An asparagine at the end of a helix, just before a short glycine-leucine loop, marked the site on the target, a putative redox-active protein (C_GCAxxG_C_C). The binder was a 115-residue nanobody. All structures and binding outcomes here were computed, and none was measured.

Target sequence: MGNDVKQAQDYFRNGLYCSQAVLMTFCERYGLDKDTAFKISCGLNSGARCADICGAASGAILVIGLKHGGSKEICNAKTEEFLRSFKDKTSGILCRDILGCDISTEEGRDKAKREGLFGTVCVSAVAGAAKALDELGY

Starting nanobody: EVQLVESGGGLVQAGESLRLSCAASGSTDTSLGMGWYRQPPGKQREGVAAIYPGDFRRYAESVKGRFAISKANAKNTVYLQMNSLRPEDTAVYYCKVTVDFDEYWGQGTQVTVSS

Predicted starting complex, target first:
């Protein structure tokens, strides 16, 4: 729903990491309180601090695990389904690819801040993750 | 360009209450992540309370049940209601605001709680 996308973007714009924003938007539907969601997703920001998998995607994968993690096979399939949708919306999966720079380095963080990439590219990635989850029935 | 105006600090006796306020003003009207930090004498600054969109609130364990954070969205103002104050709550309290991924800090307001 459009409310989920807006909520995730509002979280992200107002001091939460992309991983926290996505997980916290959906977590209570699947029995996880927001405080716990805040904590467990914290280190997944900035592509798990190494510019790897996008934190917004990581947050969404945790949502998928909450719903489907009781079955390894179902959870794997649902995760792959999400990642295809996410990649279509964002044109990438890795933080460094989506941003075009490596924010695990000082140089990459400075570039991203200077060019406003967090407020444009990353906001769109958070929106893309939340939108993909909505469309897939979460 | 973002300016923070803190108020409400002072000297009180243990068990009393204070209410801090922090108004954010400047060139932007965007929604803000807002919160309070404190620096006790001779110690590092520590988080006290924060409020995020959707009324999601977090508190340091040492203040849960005694402090309450709230926000007036129309004025971009955050409040900290501090009840049942203890001498260990003595600190300079700082407002923090995040605007489009930039952090801004107030100058701080002294809260002193005497036994």
């Amino acid at each position: 729903m459009g409310n989920d996308v807006k909520q995730a973007q509002d979280y992200f714009r107002n001091g939460l990491y992309c991983s926290q924003a996505v997980l916290m938007t959906f977590c209570e539907r699947y029995g996880l309180d927001k405080d716990t969601a805040f904590k467990i997703s914290c280190g997944l920001n900035s592509g798990a601090r190494c510019a790897d998998i996008c934190g917004a995607a990581s947050g969404a994968i945790l949502v998928i695990g909450l719903k489907h993690g009781g079955s390894k096979e179902i959870c794997n399939a649902k995760t792959e389904e999400f990642l295809r949708s996410f990649k279509d919306k964002t044109s990438g999966i890795l933080c460094r690819d989506i941003l075009g720079c490596d924010i695990s380095t000082e140089e990459g963080r400075d570039k991203a801040k200077r060019e406003g990439l967090f407020g444009t590219v990353c906001v769109s990635a958070v929106a893309g993750a939340a939108k993909a989850l909505d469309e897939l029935g979460y | 360009e973002v300016q923070l105006v803190e108020s409400g600090g002072g000297l009180v006796q243990a068990g009393e209450s204070l209410r801090l306020s922090c108004a954010a003003s400047g060139s932007t009207d965007t929604s803000l992540g807002m919160g309070w930090y404190r620096q006790p004498p001779g110690k590092q600054r520590e988080g006290v309370a924060a409020i995020y969109p959707g009324d999601f609130r977090r508190y340091a364990e040492s203040v849960k049940g005694r402090f309450a954070i709230s926000k007036a969205n129309a004025k971009n103002t955050v409040y900290l209601q501090m009840n049942s104050l203890r001498p260990e709550d003595t600190a300079v309290y700082y407002c923090k605001v995040t605007v489009d991924f930039d952090e801004y800090w107030g100058q701080g307001t002294q809260v002193t709680v005497s036994s």

Residues are numbered sequentially along each chain, not by an antibody scheme, and all mutations were in the binder. In the starting model, CDR2 laid Tyr52 against target Gly15, Leu16 and Phe38, and Pro53 against target Asp10, Tyr11 and the helix-end Asn14. Its Phe56 and Arg58 met the region around target Asp35 and Phe38. From CDR3, Thr98 touched target Gly15 and Phe101 covered a patch around target Phe12.

## Candidate 1: S31N+P53Y

Carrying S31N+P53Y, the modelled complex appeared about as stable as the starting one. In CDR1, residue 31 still only grazed target Asn14. Tyr53 kept the proline's contacts with target Asp10 and Tyr11, reached Gln7 and hydrogen-bonded to Asp10. However, it left Asn14, and binder Tyr52 came off target Gly15, so gains and losses may have cancelled. Neither mutation was kept.

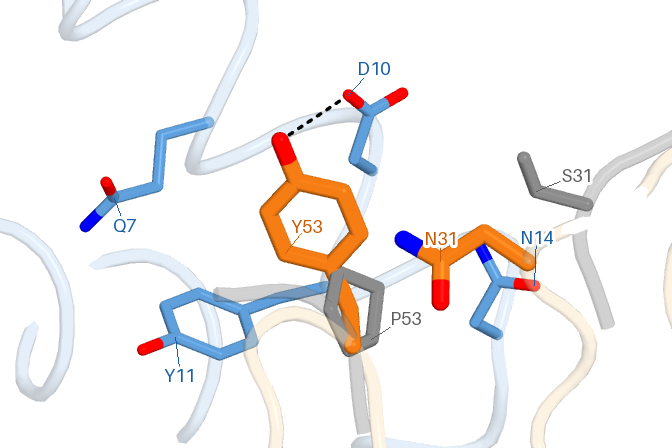
P53Y and S31N, with old side chains in gray, new ones in orange, and target Gln7, Asp10, Tyr11 and Asn14 in blue. Throughout, dashed lines are the polar contacts of just the one model drawn; a bond that most other predictions lack is treated as absent in the text.

## Candidate 2: S31G

Our calculations indicated that S31G was roughly neutral toward complex formation. Serine and glycine both merely brushed target Asn14, so there was probably little to lose. The starting nanobody remained the working design.

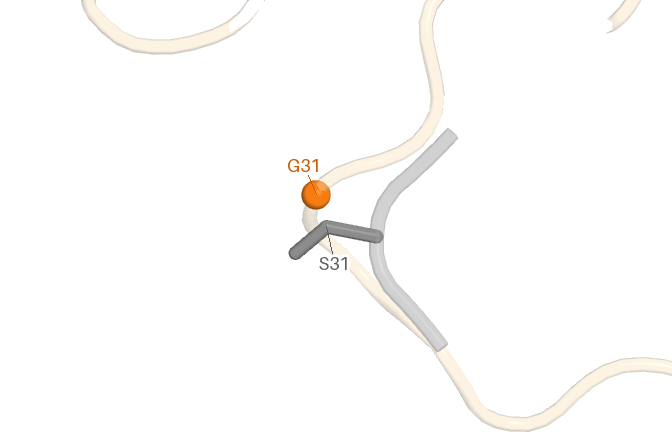
S31G, with the old binder laid onto the new pose and no target residue near enough to draw.

## Candidate 3: G54Y

As for G54Y, the nanobody was predicted to bind better. The CDR2 glycine had hardly reached target Gln7, whereas tyrosine lay along the helix at Gln7, Asp10 and Tyr11 and hydrogen-bonded to Asp10. A broad ring with a polar tip plausibly suited this partly aromatic, partly acidic surface. G54Y entered the working design.

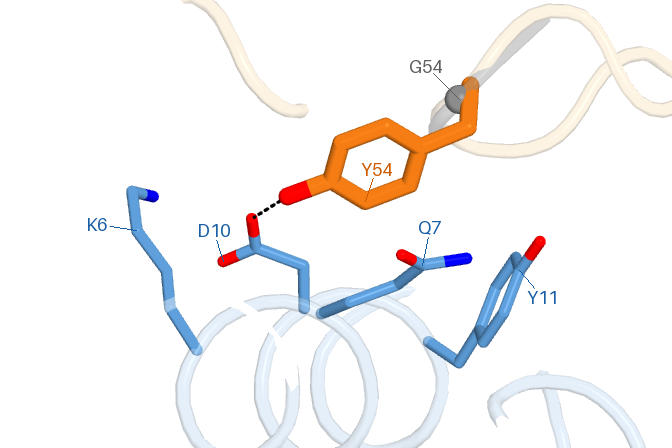
G54Y beside target Lys6, Gln7, Asp10 and Tyr11.

## Candidate 4: Y54K

In the Y54K variant, the computed interaction was weakened. Lysine retained only the contact with target Gln7, giving up Asp10 and Tyr11. Its positive charge found no salt bridge with Asp10 to replace the ring's packing and hydrogen bond. Tyr54 stayed.

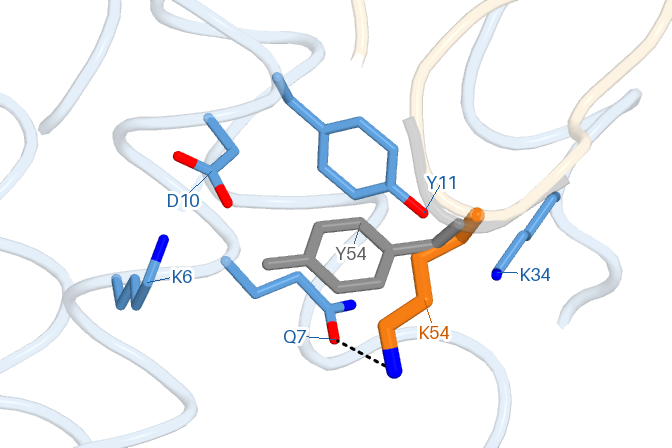
Y54K with target Lys6, Gln7, Asp10, Tyr11 and Lys34.

## Candidate 5: S31N+T98I

Taken as a pair, S31N+T98I appeared to favor binding in the model. Residue 31 had a backbone hydrogen bond to target Asn14 before and after, and residue 98 rested on target Gly15 in both, so the contacts did not explain the gain. Isoleucine may have covered the glycine better than the more polar threonine, but neither mutation was tested alone. Both were carried forward.

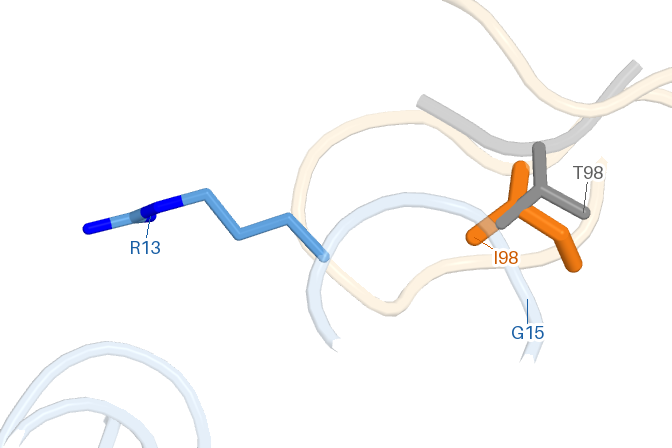
T98I next to target Arg13 and Gly15.

## Candidate 6: D100N

With D100N, the predicted complex looked about as stable as that of the working design. Neither aspartate nor asparagine at this CDR3 position held a lasting contact with the target, which may be why removing the charge mattered little. The mutation was set aside.

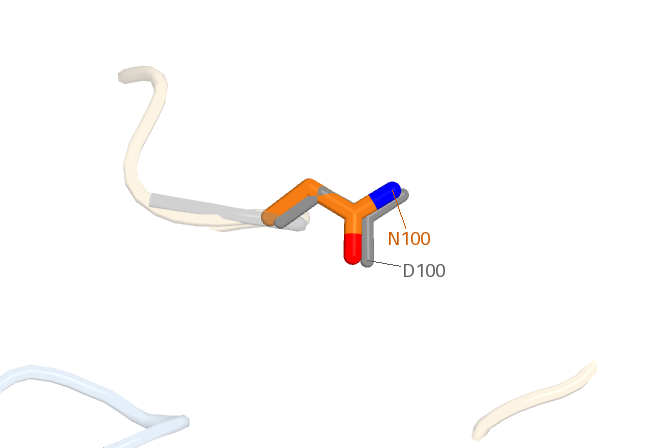
D100N, with no target residue close enough to show.

## Candidate 7: F101M

The calculations indicated that F101M made little difference to complex formation. Phenylalanine had touched target Phe12, Arg13, Phe118, Gly119 and Val123. Methionine lost Gly119 and Val123 but formed a main-chain hydrogen bond with the Arg13 backbone, suggesting that a flexible hydrophobic group could stand in for the ring. The working design was unchanged.

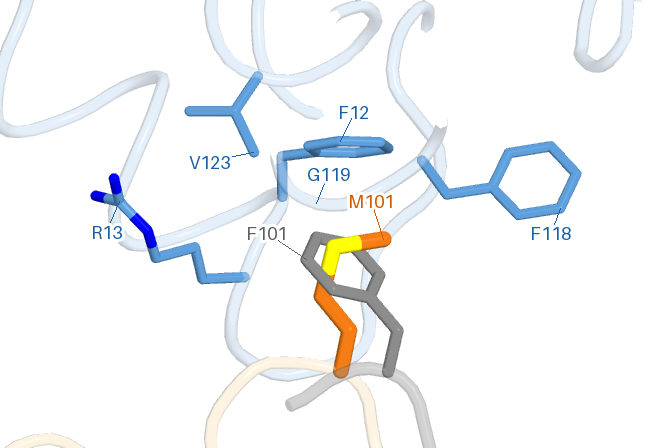
F101M among target Phe12, Arg13, Phe118, Gly119 and Val123.

## Candidate 8: G33V

With G33V, the nanobody ended up with far worse predicted binding. The CDR1 glycine had only skimmed target Asn14. Valine pressed against it, and binder Tyr52 lost its contact with target Gly15. The branched side chain probably crowded a close approach between the proteins, and Gly33 was retained.

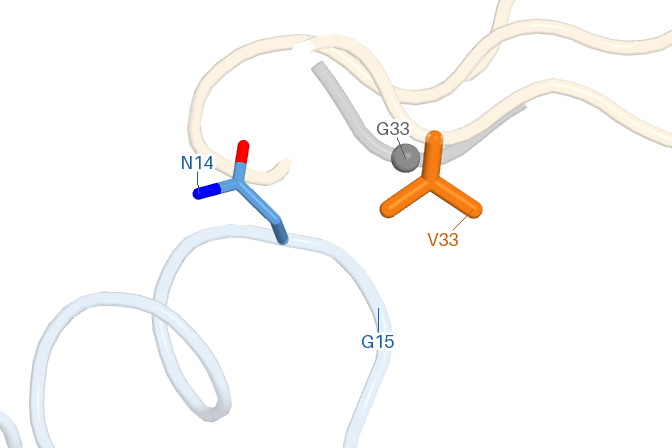
G33V facing target Asn14 and Gly15.

## Candidate 9: F56L

In the F56L variant, the modelled interaction was weakened. Phenylalanine had spanned target Met24, Lys34, Asp35 and Phe38, and leucine exchanged Asp35 for Leu16. Binder Asp100 and Phe101 gained backbone hydrogen bonds with target Arg13, while binder Lys64 came near the like-charged target Lys39. The flat ring likely filled this patch better, and it stayed.

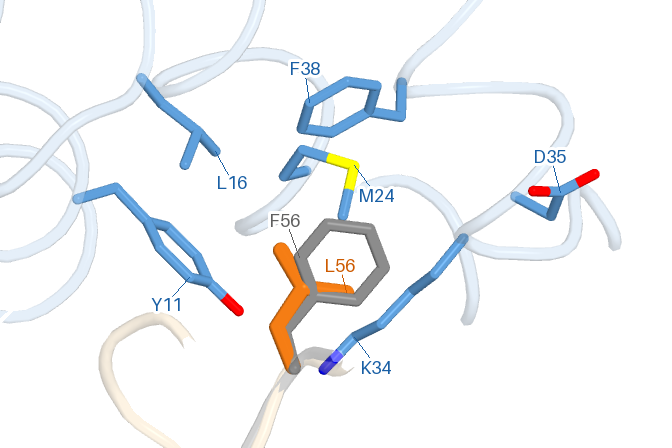
F56L with target Tyr11, Leu16, Met24, Lys34, Asp35 and Phe38.

## Candidate 10: Y54F+F56M

Taken together, Y54F+F56M appeared to disfavor predicted binding strongly. Phe54 still lay on target Gln7, Asp10 and Tyr11 but had no hydroxyl to bond with Asp10, and Met56 lost target Asp35. Binder Pro53 also slipped off Asp10, although binder Phe101 gained a backbone hydrogen bond with target Arg13. The missing hydroxyl and the missing ring could both have contributed. The pair was dropped.

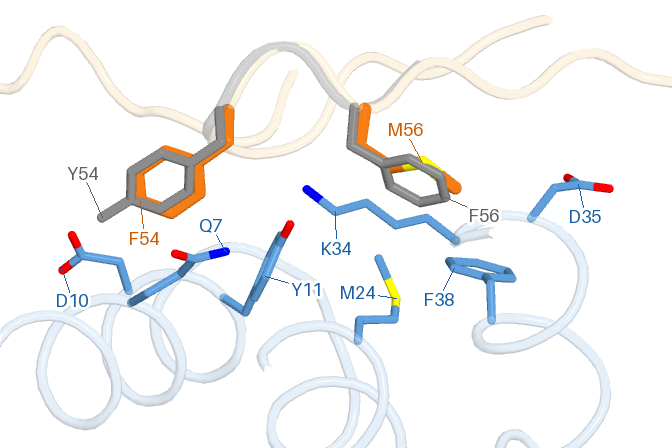
F56M and Y54F with target Gln7, Asp10, Tyr11, Met24, Lys34, Asp35 and Phe38.

## Candidate 11: L32T+I98H+F101I

Carrying L32T+I98H+F101I, the computed complex appeared about as stable as before. Residue 32 remained at the fringe of target Asn14, and His98 touched Asn14 as well as Gly15. Ile101 held target Phe12, Arg13 and Gly119, lost Phe118 and Val123, and bonded to the Arg13 backbone. That patch again seemed to accept an aliphatic group, although opposing effects could have been hidden. None of the mutations was kept.

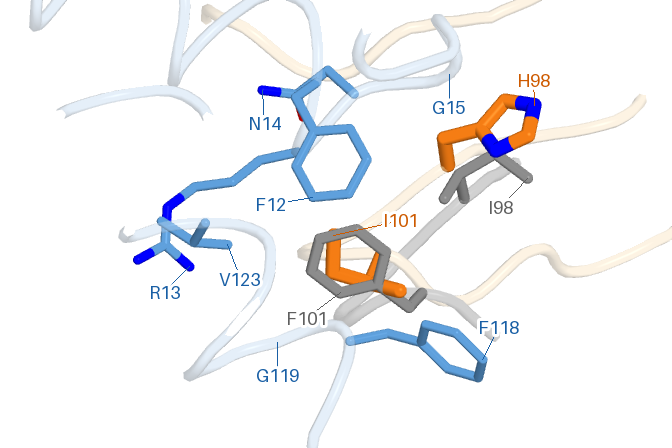
F101I and I98H with target Phe12, Arg13, Asn14, Gly15, Phe118, Gly119 and Val123.

## Candidate 12: Y54V+F101D

Our calculations indicated that Y54V+F101D heavily disfavored complex formation. The binder could not be placed reliably, so its new contacts were unknown. Valine presumably could not replace the tyrosine's bond to target Asp10, and aspartate would be costly to bury against target Phe12 and Phe118. The candidate was discarded.

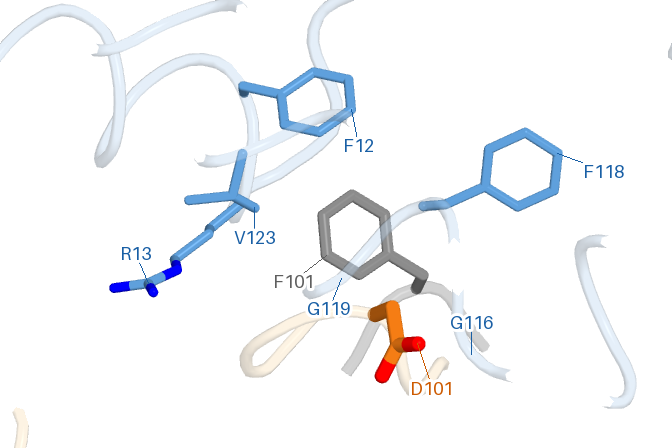
F101D with target Phe12, Arg13, Gly116, Phe118, Gly119 and Val123.

## Candidate 13: Y54G+R58S

As for Y54G+R58S, the nanobody was expected to bind far worse. Gly54 let go of the target helix, undoing the mutation from candidate 3. Ser58 still touched target Phe38 but lost the arginine's salt bridge to Asp35. New salt bridges from binder Glu61 to target Lys39 and binder Lys64 to target Asp35 evidently did not compensate, and Lys64 also neared the positive Lys39. Tyr54 and Arg58 stayed.

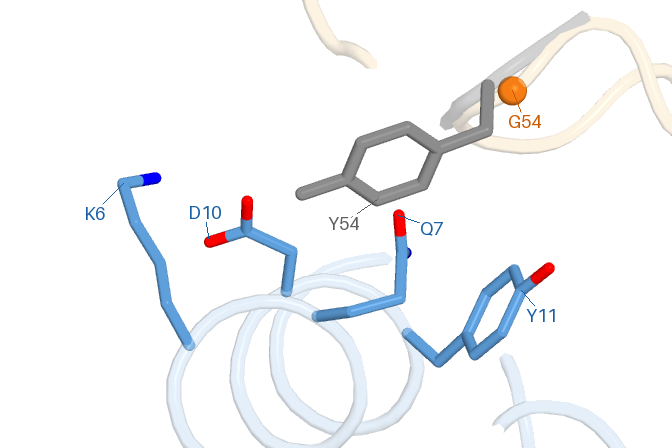
Y54G opposite target Lys6, Gln7, Asp10 and Tyr11.

## Candidate 14: R58Y+I98H+F101Y

In the R58Y+I98H+F101Y variant, the predicted interaction was weakened. Tyr58 kept target Phe38 without the bridge to Asp35, and His98 added target Asn14. Tyr101 lost target Phe118 while gaining a backbone bond with Arg13, and binder Lys64 approached target Lys39. The lost salt bridge was a plausible cause, though not isolated. The working design stood.

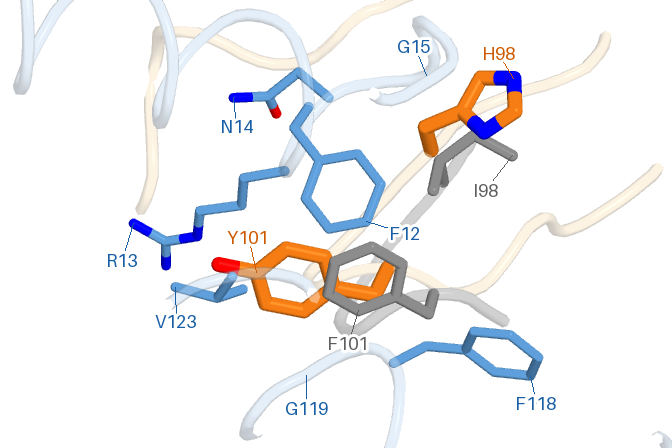
F101Y and I98H with target Phe12, Arg13, Asn14, Gly15, Phe118, Gly119 and Val123.

## Candidate 15: L32M+D100N+F101L

Taken as a set, L32M+D100N+F101L appeared to favor binding in the calculations. Met32, like leucine, scarcely met target Asn14. Leu101 kept target Phe12, Arg13 and Phe118, released Gly119 and Val123, and bonded to the Arg13 backbone. Where Asp100 had no stable partner, Asn100 paired backbones with target Arg13, formed a further hydrogen bond to it, and made a backbone hydrogen bond to Asn14.

D100N alone had been neutral, so any benefit from it seemed to depend on the other mutations. Perhaps the smaller leucine let CDR3 settle closer. All three joined the working design.

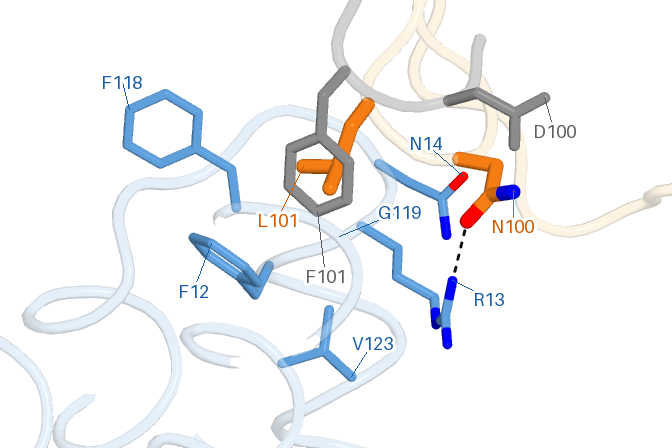
F101L and D100N with target Phe12, Arg13, Asn14, Phe118, Gly119 and Val123.

## Candidate 16: D29H+P53N

Carrying D29H+P53N, the modelled complex appeared much less stable than that of the working design. Residue 29 stayed marginal to target Asn14. Asn53 kept target Asp10 and Tyr11 and replaced packing against Asn14 with a hydrogen bond. Binder Tyr54 lost its hold on target Gln7 and Asp10, while binder Asp55 engaged target Tyr11 and Lys34. The proline may have helped position Tyr54, which was absent in candidate 1. Neither mutation was adopted.

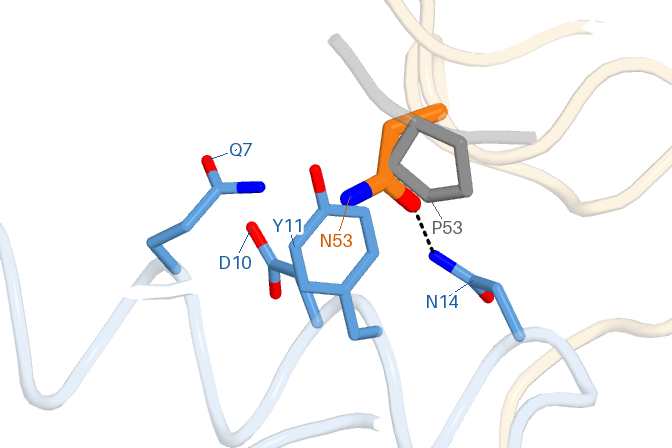
P53N beside target Gln7, Asp10, Tyr11 and Asn14.

## Candidate 17: D29G+F56N+R58H

The calculations indicated that D29G+F56N+R58H strongly disfavored complex formation. Gly29 lost a faint contact with target Asn14. Asn56 hydrogen-bonded to target Tyr11 and kept Met24, but left Lys34, Asp35 and Phe38. His58 still touched target Phe38 and avoided the like-charge approach to Lys39, yet traded the Asp35 salt bridge for a hydrogen bond and packing. Binder Tyr52 gained target Phe38, and binder Lys64 neared target Lys39. Losing the ring and the charge pair probably outweighed the gains, and the candidate was rejected.

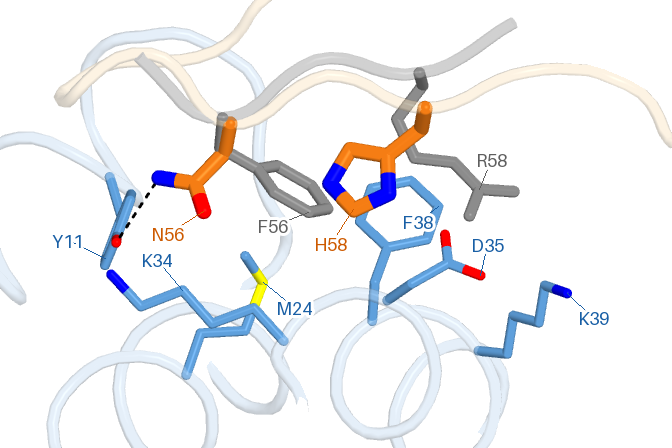
F56N and R58H with target Tyr11, Met24, Lys34, Asp35, Phe38 and Lys39.

## Final design

The best design was candidate 15, carrying S31N+L32M+G54Y+T98I+D100N+F101L. It was predicted to bind far better than the start, with a confidently modelled interface.

Final sequence: EVQLVESGGGLVQAGESLRLSCAASGSTDTNMGMGWYRQPPGKQREGVAAIYPYDFRRYAESVKGRFAISKANAKNTVYLQMNSLRPEDTAVYYCKVIVNLDEYWGQGTQVTVSS

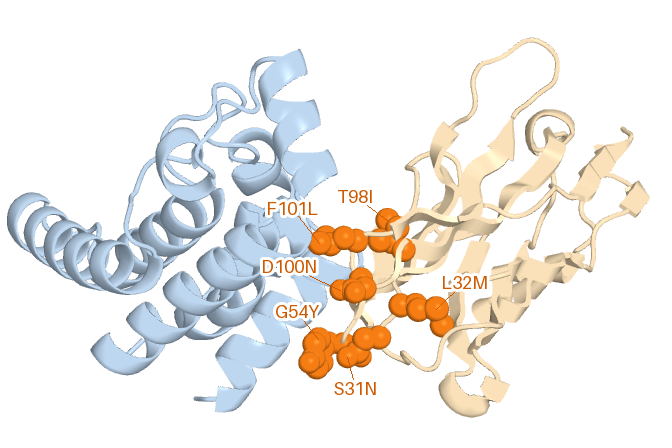
The whole final complex, with the target in pale blue, the binder in pale orange and side chains that differ from the start as orange spheres.

## What the predictions favored

In CDR2, the predictions favored Tyr54 to cover the target helix and hydrogen-bond to Asp10, with Pro53 beside it and Tyr52 over target Gly15 and Leu16. They preferred an aromatic Phe56 against target Met24 and Phe38 and, on evidence from combined mutations only, a positive Arg58 opposite target Asp35.

In CDR3, they favored Ile98 over target Gly15, Asn100 bonding to target Arg13 and Asn14, and a hydrophobic residue 101, not necessarily aromatic, against target Phe12. These gains came in combinations that included CDR1 Asn31 or Met32, and Asn31 finally hydrogen-bonded to target Asp10 and Asn14.

The predictions argued against bulk at binder position 33 and against replacing Tyr54 or Phe56. Less directly, they disfavored losing the charge at 58, placing asparagine at 53, or putting an acidic side chain at 101.